The target was the bacterial divalent-cation tolerance protein CutA.

Target sequence: MSNNTDQLVEEGVLLVLVTCPMDQSEGIASSLLESKLAVCINIIPRVKSFYRWQGKVQQDNESLMLIKCSSDNYRALEESILDMHPYELPEIITVSVSGGLSDYLNWVLHPDKNKSE

Starting nanobody sequence: QVQLQESGGGLVQPGGSLRLSCAASGFTFSDYNMSWVRQAPGEGREWVSYISRKKGLIYYARSVKGRFTIARDNVKNTLYLLMDSLKSDDTAVYYCARMIKAEFRPEPSYHWGQGTQVTVSS

Predicted structure:
Amino acid sequence: MSNNTDQLVEEGVLLVLVTCPMDQSEGIASSLLESKLAVCINIIPRVKSFYRWQGKVQQDNESLMLIKCSSDNYRALEESILDMHPYELPEIITVSVSGGLSDYLNWVLHPDKNKSE
Amino acid sequence: QVQLQESGGGLVQPGGSLRLSCAASGFTFSDYNMSWVRQAPGEGREWVSYISRKKGLIYYARSVKGRFTIARDNVKNTLYLLMDSLKSDDTAVYYCARMIKAEFRPEPSYHWGQGTQVTVSS
């Protein structure tokens, strides 16, 4: 029987936010889905990015990927993104999904579950 | 100094096969992600396939998936593209490309090979 700490460690759904050059997003997304590290990825093209780098304020158009995965998959997901991503320091941040349509969230956690039930 | 030399192109009939090779020198081949990119006459460049340095991550464009296979041999410093079931729409110059990661932003750059012509016609 678990203690209170085990209940707080329950696997959950993460929303992983990754920006990348627009011509790279479909390749990265396809690879993550085919390797089963992510379950669903939305791509928002033409996101205006404003940032400071090396003393300059800069502006670019990028794609934003909204990646849904289980928290158990995150470390492998991050490693795969780092391998593929055209930046040495890519924007990769996560948000814990605190709730949602339960059937959808269960699908994210168990995407290959048999339908026979 | 960095050199990418493609070979294996040629004239082939529809339904045929070709194997492209890209010999790499002047850098540590196993440290880099590699791509095949093609350009048909009068068109922009199209990313055909990509293989990560760790070889576990591979991408294919929808137009070639199931027909083309990318592979790398890190001992021979060679990138391959096996092309099966060729169609007239596959006619293009095929380039080997090494991705040069940007530290942060701006856009990445690529070192390109000379290209090899693939022509699919009856």
């Amino acid at each position: 029987m678990s203690n209170n700490t085990d209940q707080l460690v329950e696997e959950g759904v993460l929303l992983v936010l990754v920006t990348c050059p627009m011509d790279q997003s479909e390749g990265i997304a396809s690879s993550l889905l085919e390797s089963k590290l992510a379950v669903c990825i939305n791509i928002i093209p033409r996101v205006k990015s404003f940032y400071r780098w090396q003393g300059k304020v800069q502006q670019d158009n990028e794609s934003l990927m909204l990646i849904k995965c289980s928290s158990d998959n995150y470390r492998a997901l991050e490693e795969s993104i780092l391998d593929m991503h055209p930046y040495e320091l890519p924007e990769i941040i996560t948000v814990s999904v605190s709730g949602g349509l339960s059937d959808y969230l269960n699908w994210v956690l168990h995407p290959d579950k048999n339908k026979s039930e | 100094q960095v050199q990418l030399q493609e070979s294996g192109g040629g004239l082939v009939q529809p339904g045929g096969s070709l194997r492209l090779s890209c010999a790499a020198s002047g850098f540590t081949f196993s440290d880099y992600n590699m791509s095949w990119v093609r350009q048909a006459p009068g068109e922009g460049r199209e990313w055909v396939s990509y293989i990560s340095r760790k070889k576990g991550l591979i991408y294919y464009a929808r137009s070639v998936k199931g027909r083309f296979t990318i592979a790398r041999d890190n001992v021979k410093n060679t990138l391959y593209l096996l092309m099966d079931s060729l169609k007239s729409d596959d006619t293009a110059v095929y380039y080997c490309a090494r991705m040069i990661k940007a530290e942060f932003r701006p856009e990445p750059s690529y070192h390109w090979g000379q290209g090899t012509q693939v022509t699919v016609s009856s």

Every structure and every effect on binding described here was computed, and none was measured.

The first mutant was Tyr110Gly, in the binder's CDR3, with residues numbered sequentially along each chain. The starting design, our first baseline, could not be placed reliably on CutA, so what Tyr110 touched was unknown. The mutant was inferior by the score. Its placement was also uncertain, leaving no contacts to explain why.

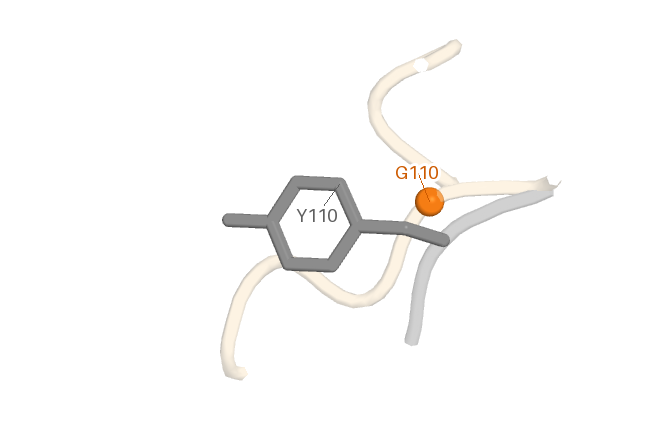
Tyr110Gly, with the old binder laid onto the new pose, old side chain in gray and new residue in orange; target residues, blue in close-ups, are too distant to be drawn. Dashes in these pictures mark polar contacts in a single prediction; the text counts only contacts that most of the models share.

Next came Ile58Lys/Arg105Lys, one swap in CDR2 and one in CDR3, again with no reliable contacts for the old residues. Predicted affinity was higher, and this became the baseline. The binder now had a defined position. Its Lys105 lay against the target's Tyr51, Glu62 and Tyr87, hydrogen-bonded to Thr19, and formed salt bridges with Glu62 and Glu91. Lys58 only grazed target Ser31. That hinted at a larger role for position 105, but the swaps were not tested apart.

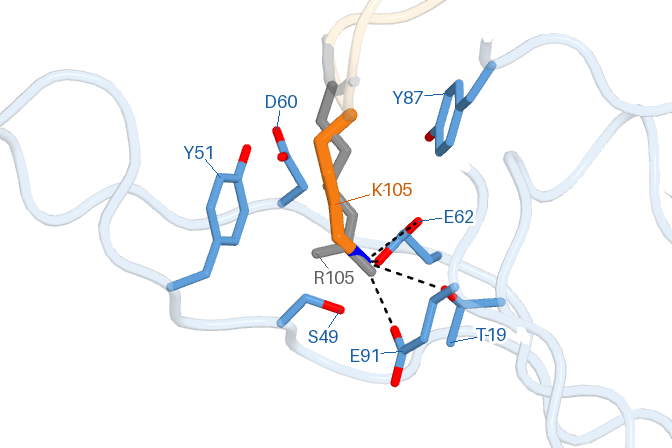
Arg105Lys among target residues including Thr19, Tyr51, Glu62, Tyr87 and Glu91.

Lys55Leu replaced a CDR2 lysine that had a salt bridge to target Glu79, a hydrogen bond to Ser80 and a backbone hydrogen bond to Asp83. The swap was computed to be favorable and was carried forward. Leucine kept the backbone bond and rested against all three of these helix residues. Even polar side chains offer carbon surface, and covering it may have been worth more than a salt bridge competing with water.

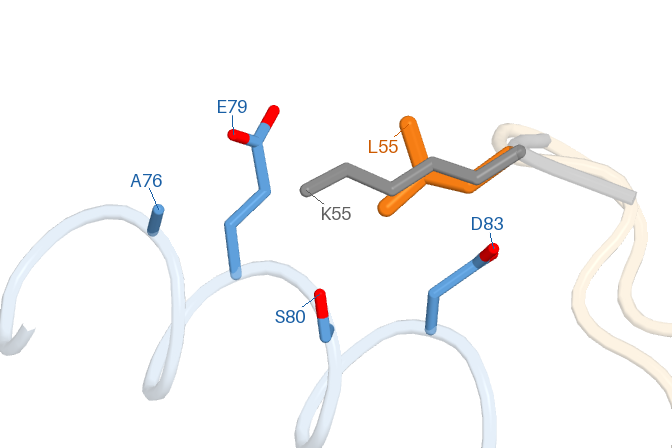
Lys55Leu beside target Ala76, Glu79, Ser80 and Asp83.

In CDR3, Phe104Glu put an acid in place of a ring that sat against target Tyr51, Trp53 and Leu89. Predicted affinity was far lower. Of those partners, glutamate kept only Trp53, and the binder's neighboring Glu103 lost its own Trp53 contact and its backbone hydrogen bonds to target Glu88 and Leu89. A charge probably suited this hydrophobic patch poorly and unsettled the adjoining backbone.

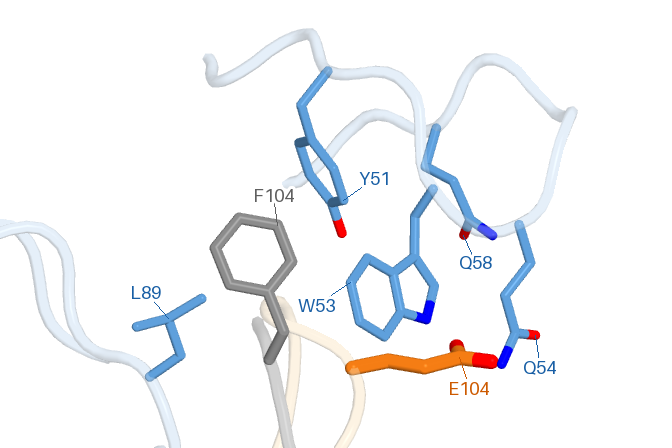
Phe104Glu with target Tyr51, Trp53, Gln54, Gln58 and Leu89.

Leu55Phe enlarged the binder residue lying along target Glu79, Ser80 and Asp83. By the score the two designs were about level, and leucine stayed. Phenylalanine made the same contacts, including the backbone bond to Asp83, so either nonpolar side chain seemed able to cover this stretch of helix.

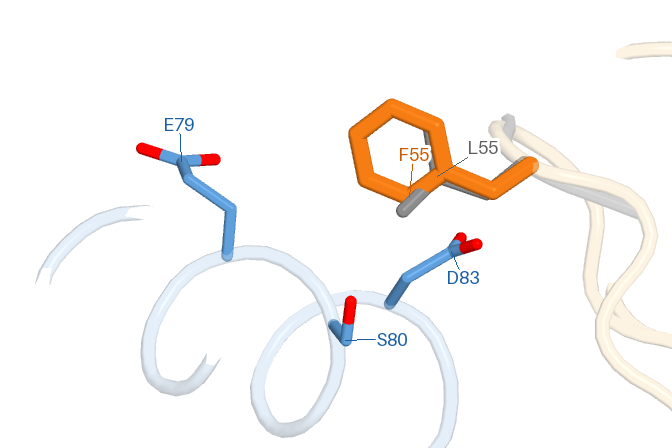
Leu55Phe beside target Glu79, Ser80 and Asp83.

Lys105Ala shortened the side chain that reached target Thr19, Tyr51, Glu62, Tyr87 and Glu91. This was computed to be strongly unfavorable. Alanine retained just a backbone hydrogen bond to Tyr87. Presumably a methyl group was too small to fill the space by the tyrosines or reach the polar groups around them.

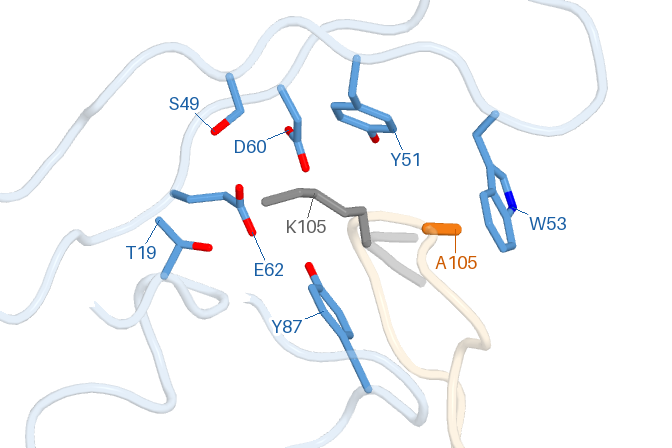
Lys105Ala with target residues including Thr19, Tyr51, Glu62 and Tyr87.

Glu103Thr/Lys105His changed that same lysine along with Glu103, which leaned on target Trp53 and paired its backbone with Glu88 and Leu89. The pair was inferior to the baseline by the score. Threonine preserved the contacts at 103. Histidine still lay against target Tyr51, Glu62 and Tyr87 and hydrogen-bonded to Asp60 and Tyr87, but the salt bridges and the Thr19 bond were gone, and binder Lys101 lost contact with Tyr87. The cost could not be assigned to either swap.

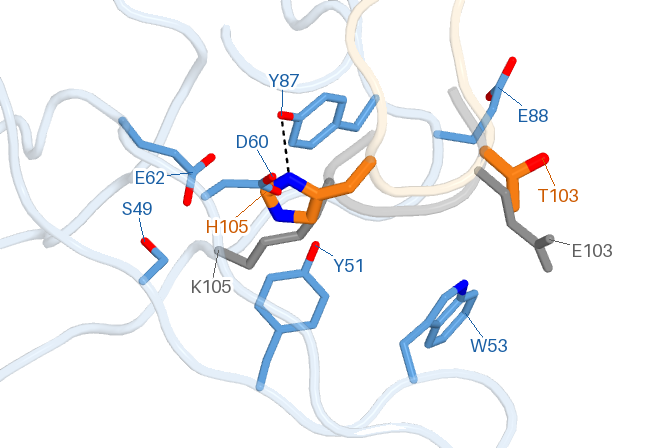
Glu103Thr/Lys105His with target residues including Tyr51, Trp53, Asp60, Glu62, Tyr87 and Glu88.

Tyr50Arg/Phe104Leu exchanged two aromatic residues. Tyr50, in CDR2, had touched target Met84 and hydrogen-bonded to its backbone, while Phe104 had covered Tyr51, Trp53 and Leu89. Predicted affinity came out much lower. Leucine reached the same partners, but arginine left Met84 for a hydrogen bond with target Gln24. Elsewhere, binder Tyr110 lost its bond to Gln24, binder Lys105 lost its bond to Thr19, and binder Tyr59 gained one to the Met84 backbone. The rearranged bonding, the smaller side chain at 104, or both could have been responsible.

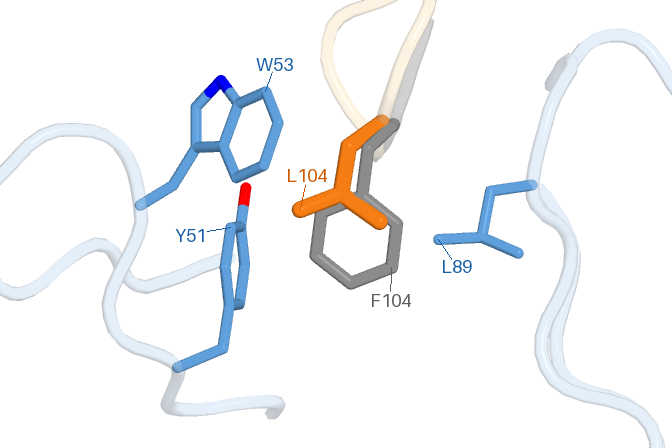
Phe104Leu with target Tyr51, Trp53 and Leu89.

Gly56Lys added a side chain at a CDR2 position that only brushed target Asp83. The swap was computed to be unfavorable. Lysine made equally little contact, so the interface offered no explanation. One possibility was that the loop relied on backbone angles that glycine adopts more easily than other residues.

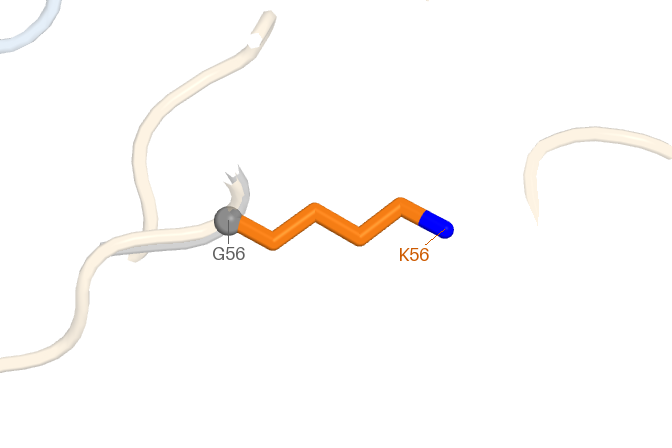
Gly56Lys, with no target residue near enough to be drawn.

Phe104Val/Lys105Arg altered adjacent residues, the ring on target Tyr51, Trp53 and Leu89 and the lysine bridging to Glu62 and Glu91. By the score this mutant was far inferior. Valine no longer reached Tyr51, whereas arginine reproduced the lysine's packing, salt bridges and bond to target Thr19. Thinner coverage of the hydrophobic patch was a plausible cause, although a penalty for the bulkier arginine could not be excluded.

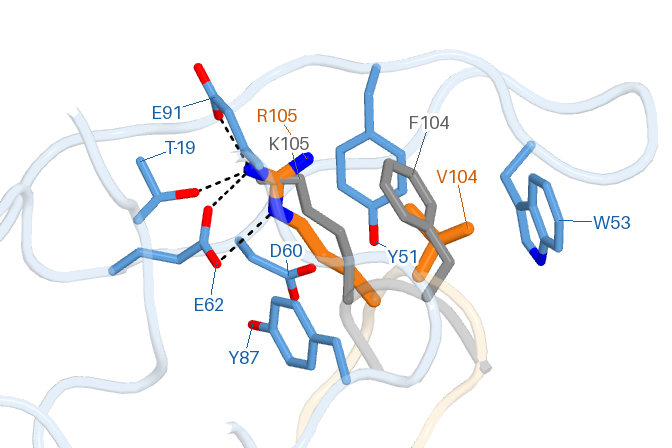
Phe104Val/Lys105Arg with target residues including Thr19, Tyr51, Trp53, Glu62, Tyr87 and Glu91.

Then came Lys101Tyr. This CDR3 lysine ran along target His85, Pro86, Tyr87 and Glu88 and hydrogen-bonded to the backbone of Leu82 and His85. With tyrosine, predicted affinity was far lower. The ring touched only Pro86. Binder Tyr50 lost its hydrogen bond to target Met84 and binder Ser52 its packing there, while new contacts appeared from binder Asn33, Tyr50 and Tyr59. Lysine's amine probably suited the backbone carbonyls at the end of the target helix, in a way that a rigid, neutral ring could not copy.

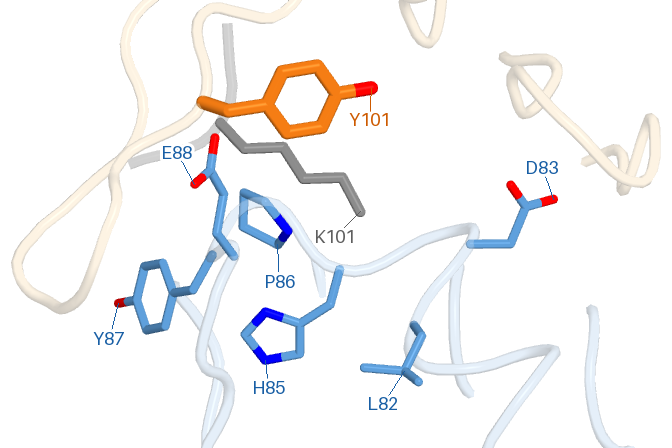
Lys101Tyr with target Leu82, Asp83, His85, Pro86, Tyr87 and Glu88.

Gly56Asn/Phe104Ile replaced the glycine at the edge of target Asp83 and the phenylalanine on Tyr51, Trp53 and Leu89. The combination was computed to be unfavorable. Asparagine scarcely met Asp83, and isoleucine held on to Trp53 alone. A branched side chain seemed to span the patch less well than a ring, though losing the glycine may also have mattered.

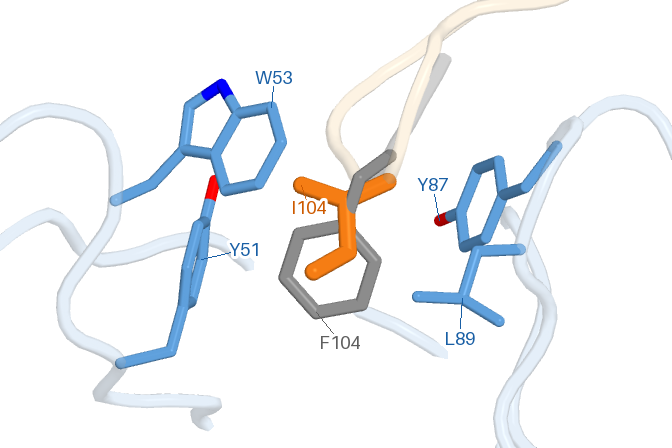
Phe104Ile with target Tyr51, Trp53, Tyr87 and Leu89.

Pro106Gly changed a CDR3 proline that made only glancing contact with target Tyr51 and Tyr87. The mutant was superior by the score and became the baseline. Glycine skimmed those same tyrosines, plus target Pro21 and Asp60, with no substantial new contact to account for the gain. Removing proline's backbone restraint may have let the neighboring Phe104 and Lys105 settle more comfortably.

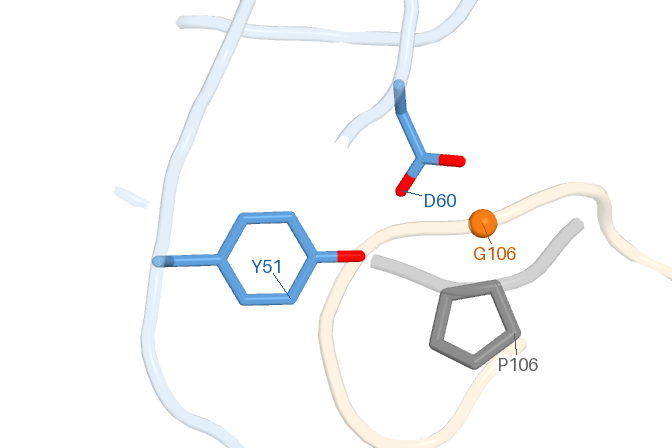
Pro106Gly near target Tyr51 and Asp60.

Ala102Ile/Glu103His fell where the two chains paired backbone to backbone, Ala102 with target Pro86 and Glu88, and Glu103 with Glu88 and Leu89. Glu103 also touched target Trp53. Predicted affinity was lower. All those contacts survived, and target Tyr87 gained packing from Ile102 and a backbone bond from Gly106. However, binder Ser52 came away from target Met84, and binder Lys101 from target His85. The added bulk may have shifted the binder, but neither swap was tested alone.

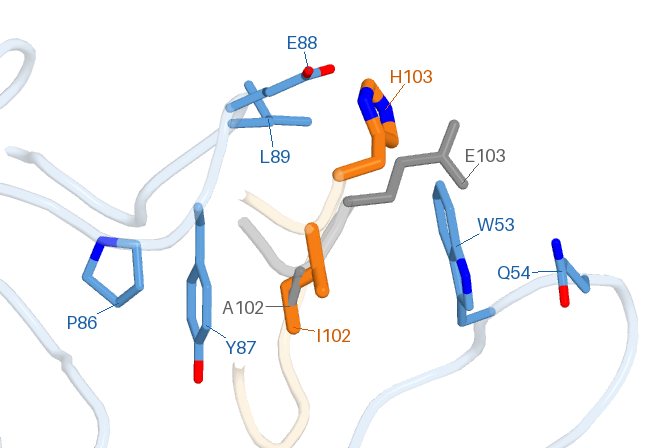
Ala102Ile/Glu103His with target Trp53, Gln54, Pro86, Tyr87, Glu88 and Leu89.

Lys105His was then made by itself. In this baseline the lysine still lay against target Tyr51, Glu62 and Tyr87, with its bond to Thr19 and its salt bridges to Glu62 and Glu91. Predicted affinity was essentially unchanged, and lysine was retained. Histidine kept the packing and hydrogen-bonded to Glu62, suggesting that the salt bridges were dispensable if the site was filled and a polar contact remained. This cast some suspicion on Glu103Thr in the earlier pair, although that mutant still had Pro106.

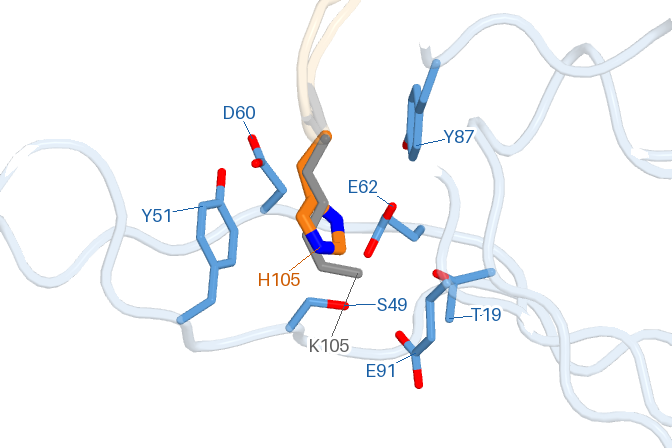
Lys105His among target residues including Thr19, Tyr51, Glu62, Tyr87 and Glu91.

With Lys105Asn, a short amide replaced the long side chain that had engaged those same tyrosines and glutamates. It proved inferior by the score. Asparagine touched target Tyr51 and Tyr87 but not Thr19, Glu62 or Glu91. Binder Ala102 and Gly106 picked up contacts with Tyr87, apparently too little to offset the shorter reach.

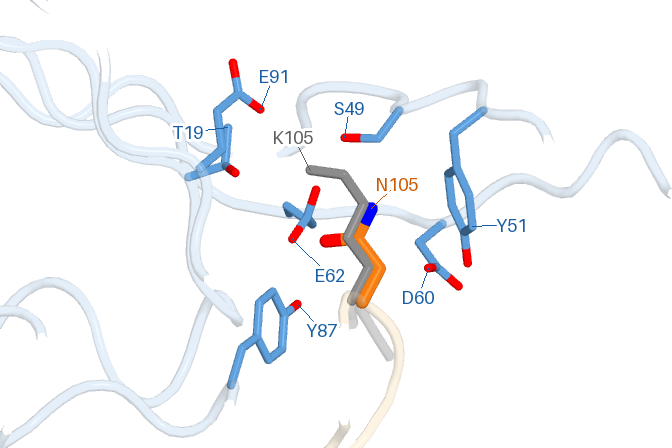
Lys105Asn with target residues including Thr19, Tyr51, Glu62, Tyr87 and Glu91.

Lys105Gly removed the side chain that met target Thr19, Tyr51, Glu62, Tyr87 and Glu91. The change was computed to be unfavorable. Glycine made only faint contact with Tyr51, Asp60 and Tyr87, and the vacated space was the likely cost. Binder Gly106 gained a backbone bond to target Asp60, which perhaps made the drop milder than with alanine, though the baselines differed.

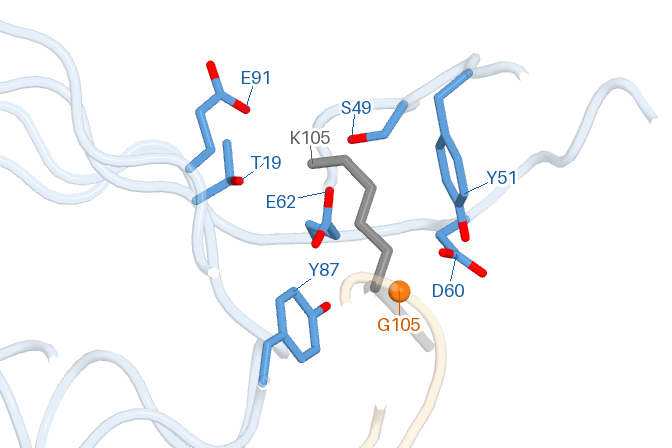
Lys105Gly with target residues including Tyr51, Asp60, Glu62 and Tyr87.

The best design overall was therefore Lys55Leu/Ile58Lys/Arg105Lys/Pro106Gly. It was far superior to the start by the score, and its interface was predicted with confidence.

Final sequence: QVQLQESGGGLVQPGGSLRLSCAASGFTFSDYNMSWVRQAPGEGREWVSYISRKLGLKYYARSVKGRFTIARDNVKNTLYLLMDSLKSDDTAVYYCARMIKAEFKGEPSYHWGQGTQVTVSS

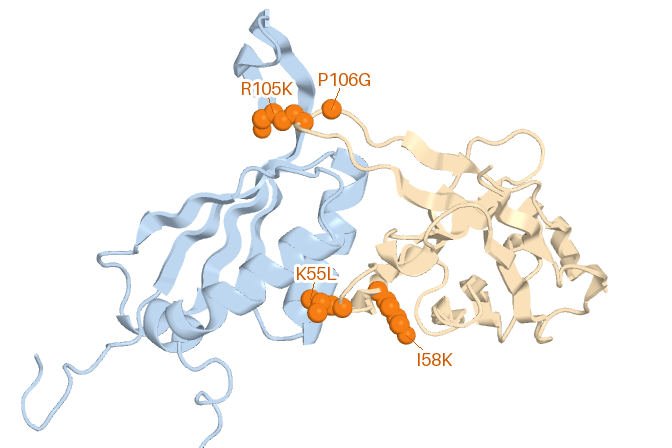
The whole final complex, with CutA in pale blue, the binder in pale orange and the side chains that differ from the start as orange spheres.

So what did CutA want from a binder? The predictions favored a CDR3 whose backbone at 102 and 103 paired with target Pro86, Glu88 and Leu89, flanked by well-fitted side chains. At 101 that meant lysine, reaching the backbone at the end of a target helix. At 104 it meant phenylalanine, spanning target Tyr51, Trp53 and Leu89. At 105 it meant lysine or, beside Gly106, histidine, each able to lie against target Tyr51 and Tyr87 while making a polar contact with Glu62. Glycine was preferred to proline at 106.

In CDR2, the predictions favored leucine or phenylalanine at 55, against the target helix, and glycine at 56. Binder Tyr50, Ser52 and Leu57 gathered around target Met84, and binder Tyr59 and Tyr110 hydrogen-bonded to target Gln24.

The computed results argued against an acid at 104, a short side chain at 105, tyrosine at 101, lysine at 55 or 56, and glycine at 110. Aliphatic residues at 104, arginine at 50 and replacements at 102 and 103 also fared poorly, but only in paired swaps, so those warnings were less certain.